Scientist: An exposed β-strand offers backbone groups that need hydrogen-bond partners, amid side chains that a binder must accommodate. Here the strand belongs to a fibronectin type-III domain-containing protein, its side chains mix hydrophobic and acidic character, and the binder is a nanobody.

The target is: MSGANSKSLAFTGVLLSCLETILSANTAPDIPVIDQAYSKLSNSITVEWRAVPGATNYMLTAQDGDSFVETIVKSSPGTVTGLKPATLYRITVRSINSGGKSQPSPFRKVKTGGLSKSYVKFCMLL

The starting nanobody is: QVKLQQSGGGLVQPGGSLRLSCAASESISLPHYNGWYRQAPGNQRELVATITSRGITTYADSVKGRFTISRDNAKNTVYLQMNNLEPGDTAVYYCNLVIILTPDQLRGYWGQGTQVTVSS

The predicted pose of the binder on its target:
Amino acid sequence: MSGANSKSLAFTGVLLSCLETILSANTAPDIPVIDQAYSKLSNSITVEWRAVPGATNYMLTAQDGDSFVETIVKSSPGTVTGLKPATLYRITVRSINSGGKSQPSPFRKVKTGGLSKSYVKFCMLL
Amino acid sequence: QVKLQQSGGGLVQPGGSLRLSCAASESISLPHYNGWYRQAPGNQRELVATITSRGITTYADSVKGRFTISRDNAKNTVYLQMNNLEPGDTAVYYCNLVIILTPDQLRGYWGQGTQVTVSS
């Protein structure tokens, strides 16, 4: 159990889950299935999934070995930012409602983009 | 970026004690917390204890009164003092560090794990 300040720090995720559990029949939503996951930029991954009935939020997790980033979003598609370039991530999505948080989706492997060869070549010509 | 280096652990008799350490490669100025988790063969990784950057602690019911989590900010190190160890405490112990970037975004890191074996 966290103290008062820890309650503030975890407010969005933990408190939301607790309140919705009290109001619902105590049933977490179904596990999402990722339709597509891809990287448009070197430091982010965008994930698409079909909406899960009864979910109020989703948690996206991008894991790279011993580090991870988690982001809460309201709907698909969602984007995880702050990622390393040219790095392979395992991506999962969990659905969230007042009844709790689902188990993670089957993961997808997505490698973030690297620096453009054109950009590097341009810098070298200067 | 942040690396967590674990130490401590090993083989101990029931009723014995061990102290686990988890040293971070740098200090963290953002709001953050550390946790100790454990995973026995065939089981899911389970939470054991947490400590916030402000020193607020929590414990799993199974370890209350026997385990103590603490922090030395000068060394960027978190400890788990484990007393009165039981065979059921046998597991690989992992520390983590979770940094609060925004209300909706976390960045986390795991240590490499250390084996604790309580032999009968």

How do they meet?

Colleague: Mainly through the nanobody's third binding loop, CDR3. Numbering each chain sequentially, without an antibody scheme, binder Asp104, Leu106, Gly108 and framework Trp110 form backbone hydrogen bonds with target Ile72, Glu70, Phe68 and Asp66, respectively. All structures and binding effects here are computed, and none has been tested experimentally. Each variant is compared with the template, the best design so far.

Scientist: What does I56Y/G108I do?

Colleague: Predicted affinity falls sharply. Binder Ile56, in CDR2, has no steady target contact, while Gly108 pairs with target Phe68. The variant has no reliable modeled pose. A branched side chain might disturb the pairing, but the two substitutions cannot be separated.

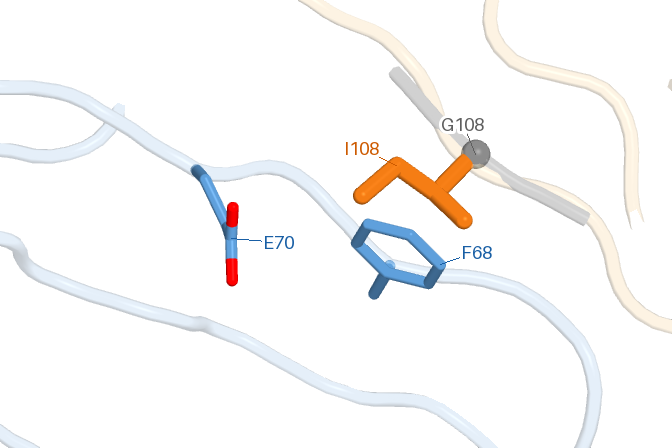
G108I is overlaid on the template's pose near target Phe68 and Glu70, with the old residue gray, the new orange and the target's blue. Throughout, dashed lines are the polar contacts of just the one model drawn; a bond that most other predictions lack is treated as absent in the text.

Scientist: And R54Q/D104G?

Colleague: The predicted effect is neutral. Neither arginine nor glutamine at CDR2 position 54 steadily touches the target. The pose shifts, but binder Gly104 keeps the backbone bond to target Ile72, which needs no side chain.

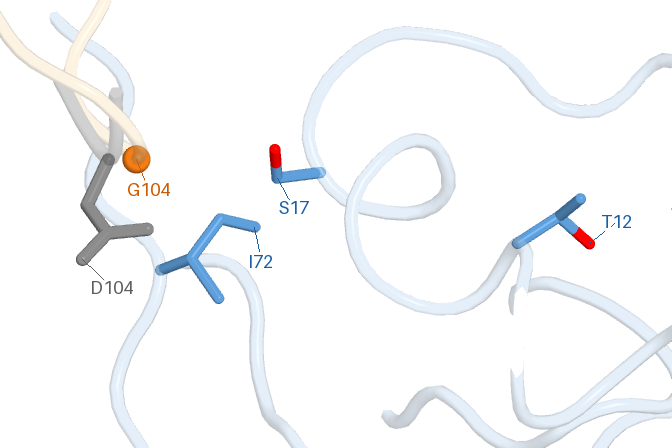
D104G is shown with target Thr12, Ser17 and Ile72.

Scientist: How does R107W, in CDR3, fare?

Colleague: It is computed to be unfavorable. Binder Arg107 rests against target Val69 and hydrogen-bonds to the backbone of Gly82. Tryptophan keeps only the Val69 contact. The lost bond may be the cost, even though the shifted pose brings binder Asp104 against target Ile72.

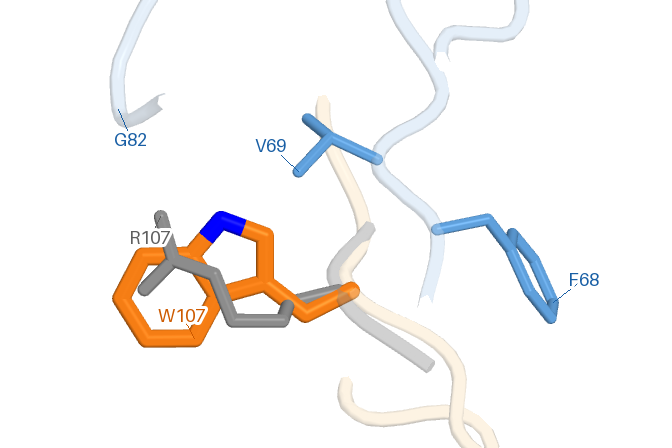
R107W is shown with target Phe68, Val69 and Gly82.

Scientist: What about Q105Y in the same loop?

Colleague: It is predicted to destabilize the complex greatly. Binder Gln105 lies against target Val69 and hydrogen-bonds to both the backbone and side chain of Thr81. A rigid ring may not fit where the flexible amide does, though there is no dependable pose to check.

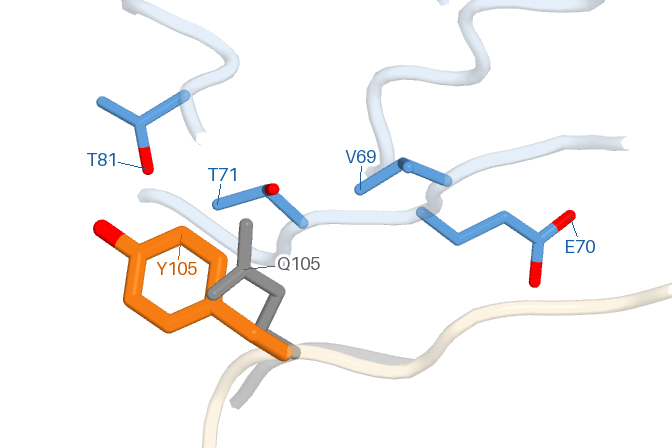
Q105Y is overlaid on the template's pose near target Val69, Glu70, Thr71 and Thr81.

Scientist: Y109F removes a hydroxyl from CDR3. What follows?

Colleague: Predicted affinity holds steady. Either ring contacts target Ser67, despite a shift in pose, so the hydroxyl appears dispensable.

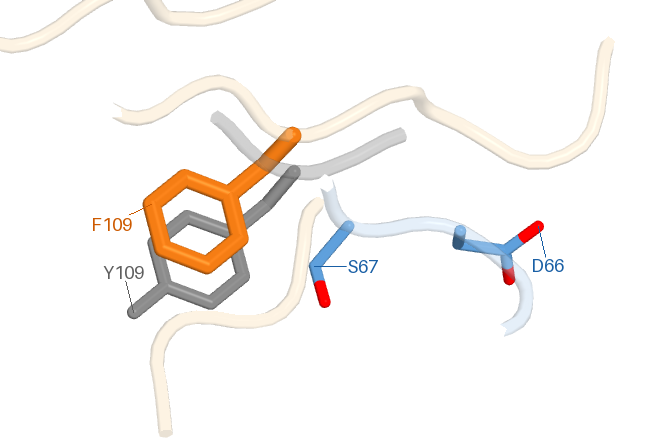
Y109F appears beside target Asp66 and Ser67.

Scientist: And two tyrosines in CDR3, V98Y/P103Y?

Colleague: The predicted effect is negative. Binder Val98 only grazes target Phe68, whereas Tyr98 sits against it, and position 103 has no stable contact either way. The pose moves, but these contacts do not explain the decline.

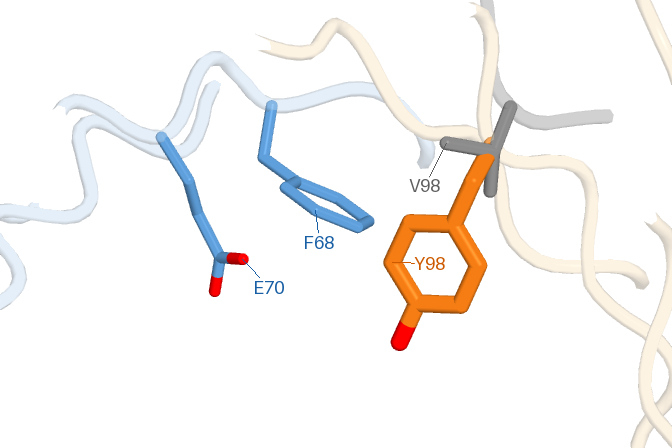
V98Y appears beside target Phe68 and Glu70.

Scientist: What comes of D104N?

Colleague: Predicted affinity rises, and this variant becomes the template. The backbone bond to target Ile72 persists in a shifted pose. Removing a negative charge might suit an acidic strand, but glycine also removes it, with no gain when paired with R54Q. Charge alone is therefore an incomplete explanation.

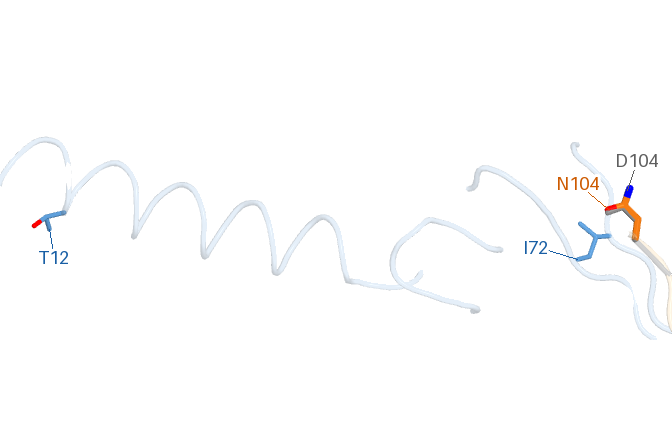
D104N is shown with target Thr12 and Ile72.

Scientist: How does this template respond to G108W?

Colleague: The substitution is computed to be strongly unfavorable. Binder Gly108 pairs with target Phe68, but with tryptophan the nanobody cannot be placed reliably. The indole may be too bulky for the backbones to meet.

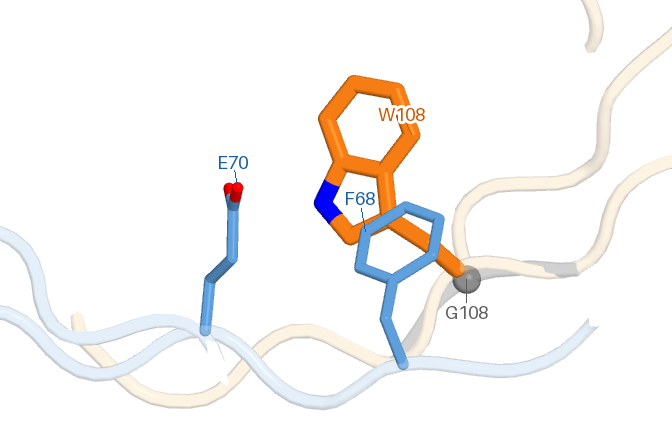
G108W is overlaid on the template's pose near target Phe68 and Glu70.

Scientist: What about L106R/Y109H?

Colleague: The pair is predicted to stabilize the complex, and both are carried forward. Binder Arg106 gives up leucine's packing against target Phe68 and Glu70 but keeps the backbone bond to Glu70. His109 replaces tyrosine's packing against target Ser67 with a hydrogen bond, and binder Trp110 gains contact with target Asp66. Imidazole plausibly suits the serine hydroxyl, though neither substitution can take sole credit.

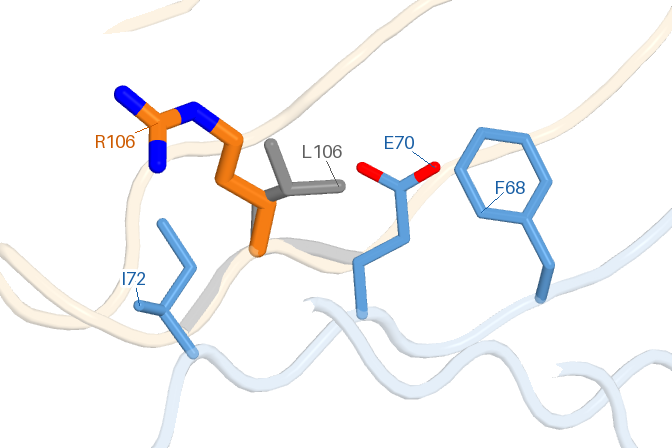
L106R is shown with target Phe68, Glu70 and Ile72.

Scientist: And R106W/G108L?

Colleague: Predicted affinity falls steeply. In the template, these positions pair with the backbone of target Glu70 and Phe68; the variant yields no trustworthy pose. Two large side chains on the same face of a strand could crowd the pairing.

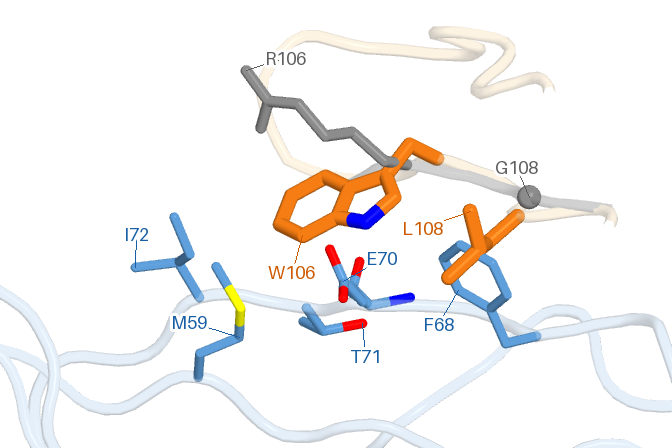
R106W/G108L is overlaid on the template's pose near target Met59, Phe68, Glu70, Thr71 and Ile72.

Scientist: G108K introduces a positive charge. What happens?

Colleague: The predicted effect is strongly negative. Lysine keeps the backbone bond to target Phe68, lies against Phe68 and Glu70, and forms a salt bridge with Glu70. Binder Gln105 also gains a hydrogen bond to target Thr71. However, binder His109 loses its bond to target Ser67, and Trp110 its packing against target Asp66. Making room for lysine seems to cost more than the new contacts return.

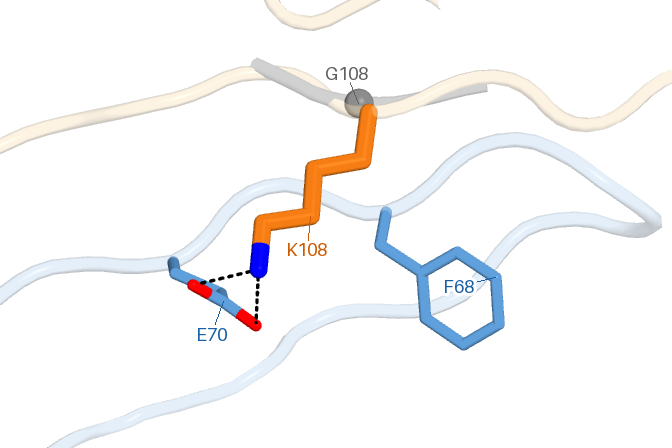
G108K appears beside target Phe68 and Glu70.

Scientist: What does R106K do?

Colleague: Predicted affinity is essentially unchanged, so arginine stays. Both residues are long and cationic, and both make the same backbone bond to target Glu70.

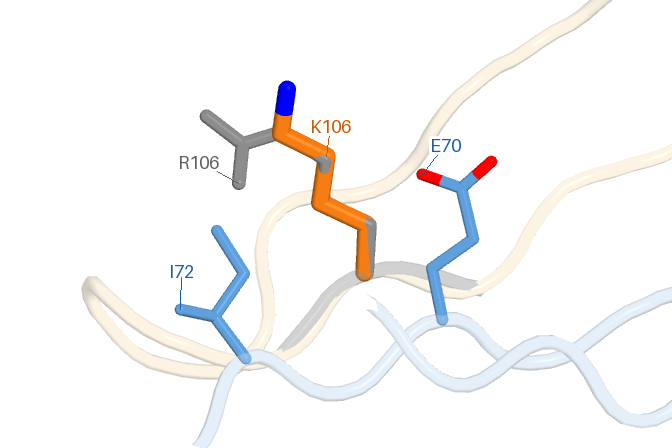
R106K is shown with target Glu70 and Ile72.

Scientist: How about G108T?

Colleague: It is predicted to destabilize the complex. Threonine retains the backbone bond and adds packing against target Phe68, and binder Arg107 gains contact with target Val69. But binder Trp110 loses its own contact with Phe68, suggesting that even a small side chain competes for that ring.

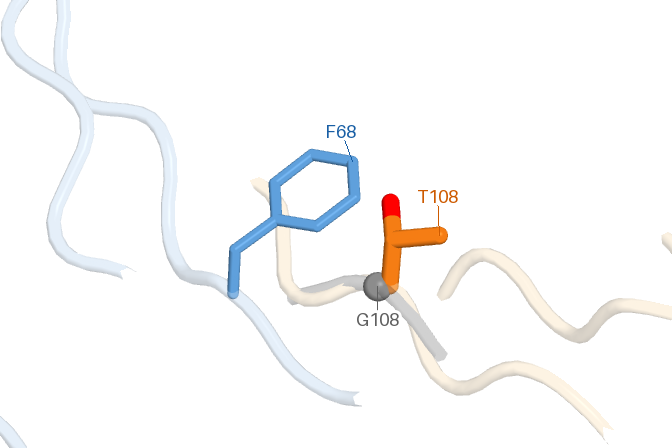
G108T appears beside target Phe68.

Scientist: And Q105S?

Colleague: It is computed to be about neutral and is not kept. Serine loses glutamine's contacts with target Val69 and Thr81 but hydrogen-bonds to the backbone of Glu70, while binder Arg107 settles against Val69. These gains may offset the losses.

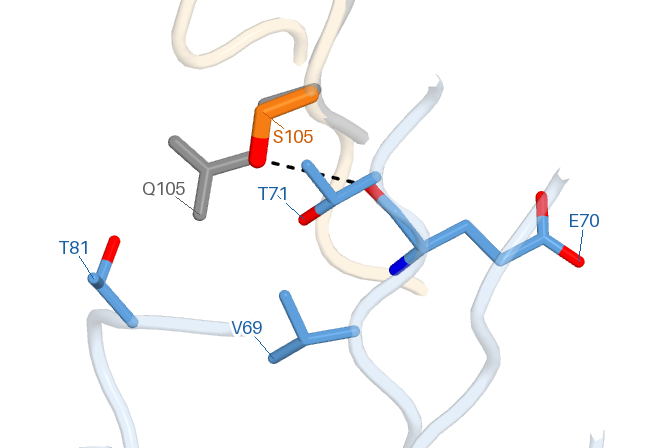
Q105S is shown with target Val69, Glu70, Thr71 and Thr81.

Scientist: What is the effect of H109W?

Colleague: Predicted affinity hardly moves, and histidine stays. The hydrogen bond to target Ser67 gives way to packing. Binder framework Gln44 gains contact with target Gln103, while binder Trp110 loses its packing against target Asp66, apparently an even trade.

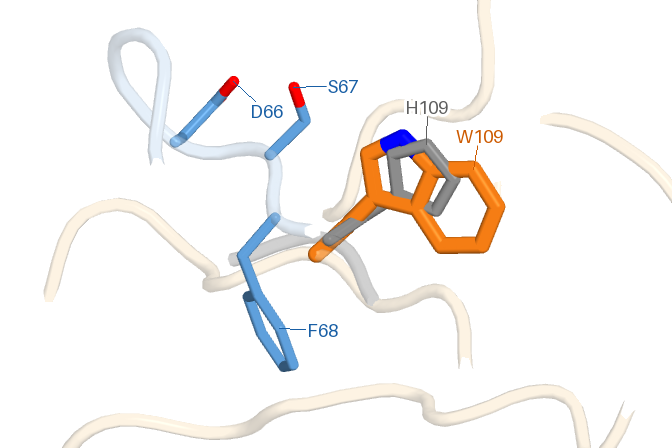
H109W appears beside target Asp66, Ser67 and Phe68.

Scientist: How does R107L/G108Q fare?

Colleague: The pair is computed to be unfavorable. Leucine exchanges arginine's bond to target Gly82 for contact with Val69. Glutamine keeps the backbone pairing, touches target Phe68 and Glu70, and hydrogen-bonds to Glu70. Meanwhile binder Gln105 loses its bond to the side chain of target Thr81, and Trp110 its packing against target Asp66. Either substitution could be responsible.

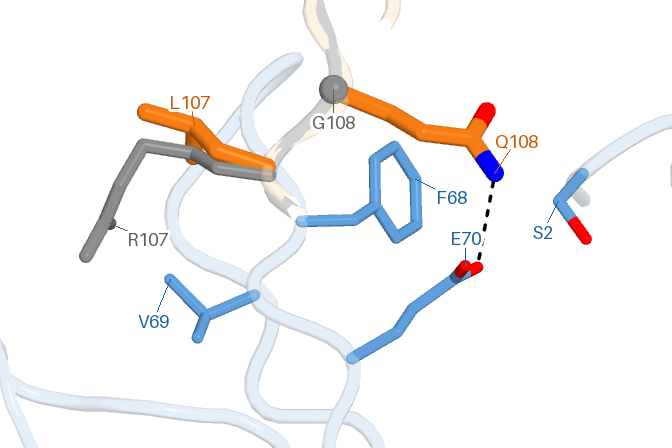
R107L/G108Q is shown with the template overlaid on the new pose, near target Ser2, Phe68, Val69 and Glu70.

Scientist: What about G108R?

Colleague: Predicted affinity falls. Arginine preserves the backbone bond to target Phe68 and adds packing and a salt bridge with Glu70, while binder Gln105 bonds to target Thr71. Yet binder Asn104 and Trp110 lose packing against target Ile72 and Asp66, respectively, and His109 loses its bond to target Ser67. As with lysine, a local gain seems to unsettle the rest of the strand.

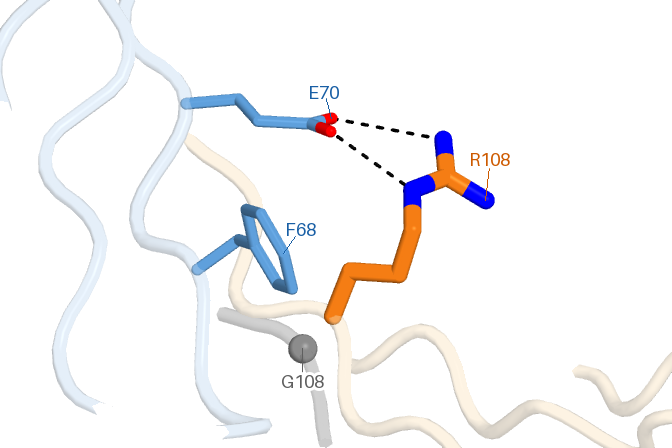
G108R appears beside target Phe68 and Glu70.

Scientist: And I100P, in CDR3?

Colleague: The predicted effect is positive, and proline joins the template. Neither residue at position 100 steadily touches the target. Elsewhere, binder Arg106 gains packing and a salt bridge with target Glu70, and binder Gln44 meets target Gln103, although binder Asn104 and Trp110 lose packing against target Ile72 and Asp66. Proline restricts the backbone, so it may act indirectly by shaping the loop.

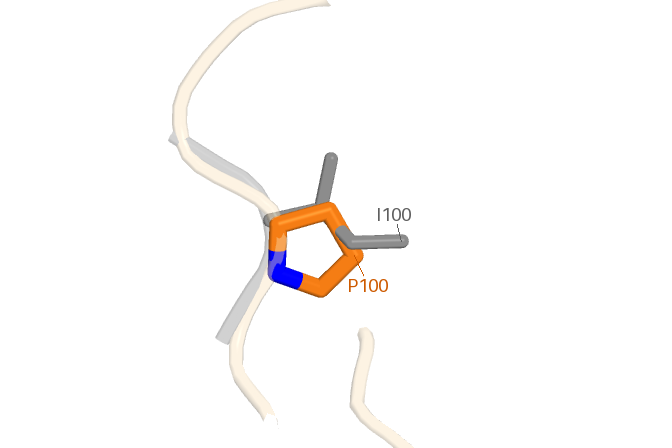
I100P is shown with no target residue near enough to draw.

Scientist: Which design is best overall?

Colleague: The one carrying I100P/D104N/L106R/Y109H. Its predicted affinity is far above that of the start, and its interface is modeled with confidence.

Its sequence is: QVKLQQSGGGLVQPGGSLRLSCAASESISLPHYNGWYRQAPGNQRELVATITSRGITTYADSVKGRFTISRDNAKNTVYLQMNNLEPGDTAVYYCNLVIPLTPNQRRGHWGQGTQVTVSS

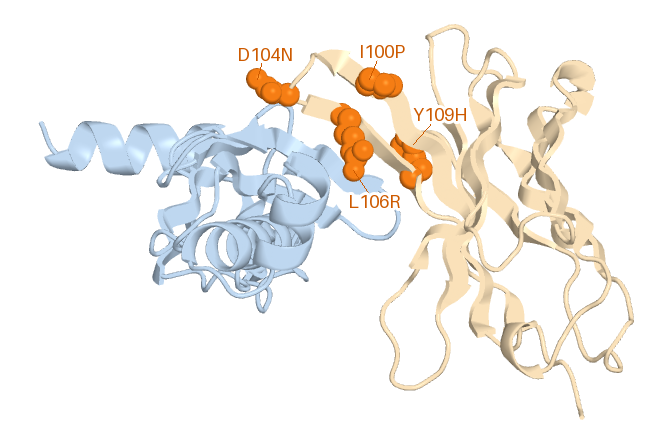
The whole complex shows the target in pale blue and the binder in pale orange, with the I100P/D104N/L106R/Y109H side chains as orange spheres.

Scientist: So what does this target want from a binder?

Colleague: The predictions favor a partner strand, with binder positions 104, 106, 108 and 110 pairing with the backbone of target Ile72, Glu70, Phe68 and Asp66. Glycine is preferred at 108, with Trp110 against target Phe68. Asparagine suits 104, and a flexible or small polar residue, glutamine or serine, suits 105. Binder Arg106 reaches target Glu70, despite the like charge of target Lys101 nearby, and lysine does about as well before the proline is added. Position 109 accepts several rings, with histidine offering a hydrogen bond to target Ser67. Proline is favored at 100, and binder framework Gln1 and Gln44 add hydrogen bonds to target Ser67 and Gln103.

The predictions argue against tyrosine at 105, tryptophan in place of Arg107, and the V98Y/P103Y pair. Above all, they disfavor every variant with a side chain at 108, even when it makes a salt bridge.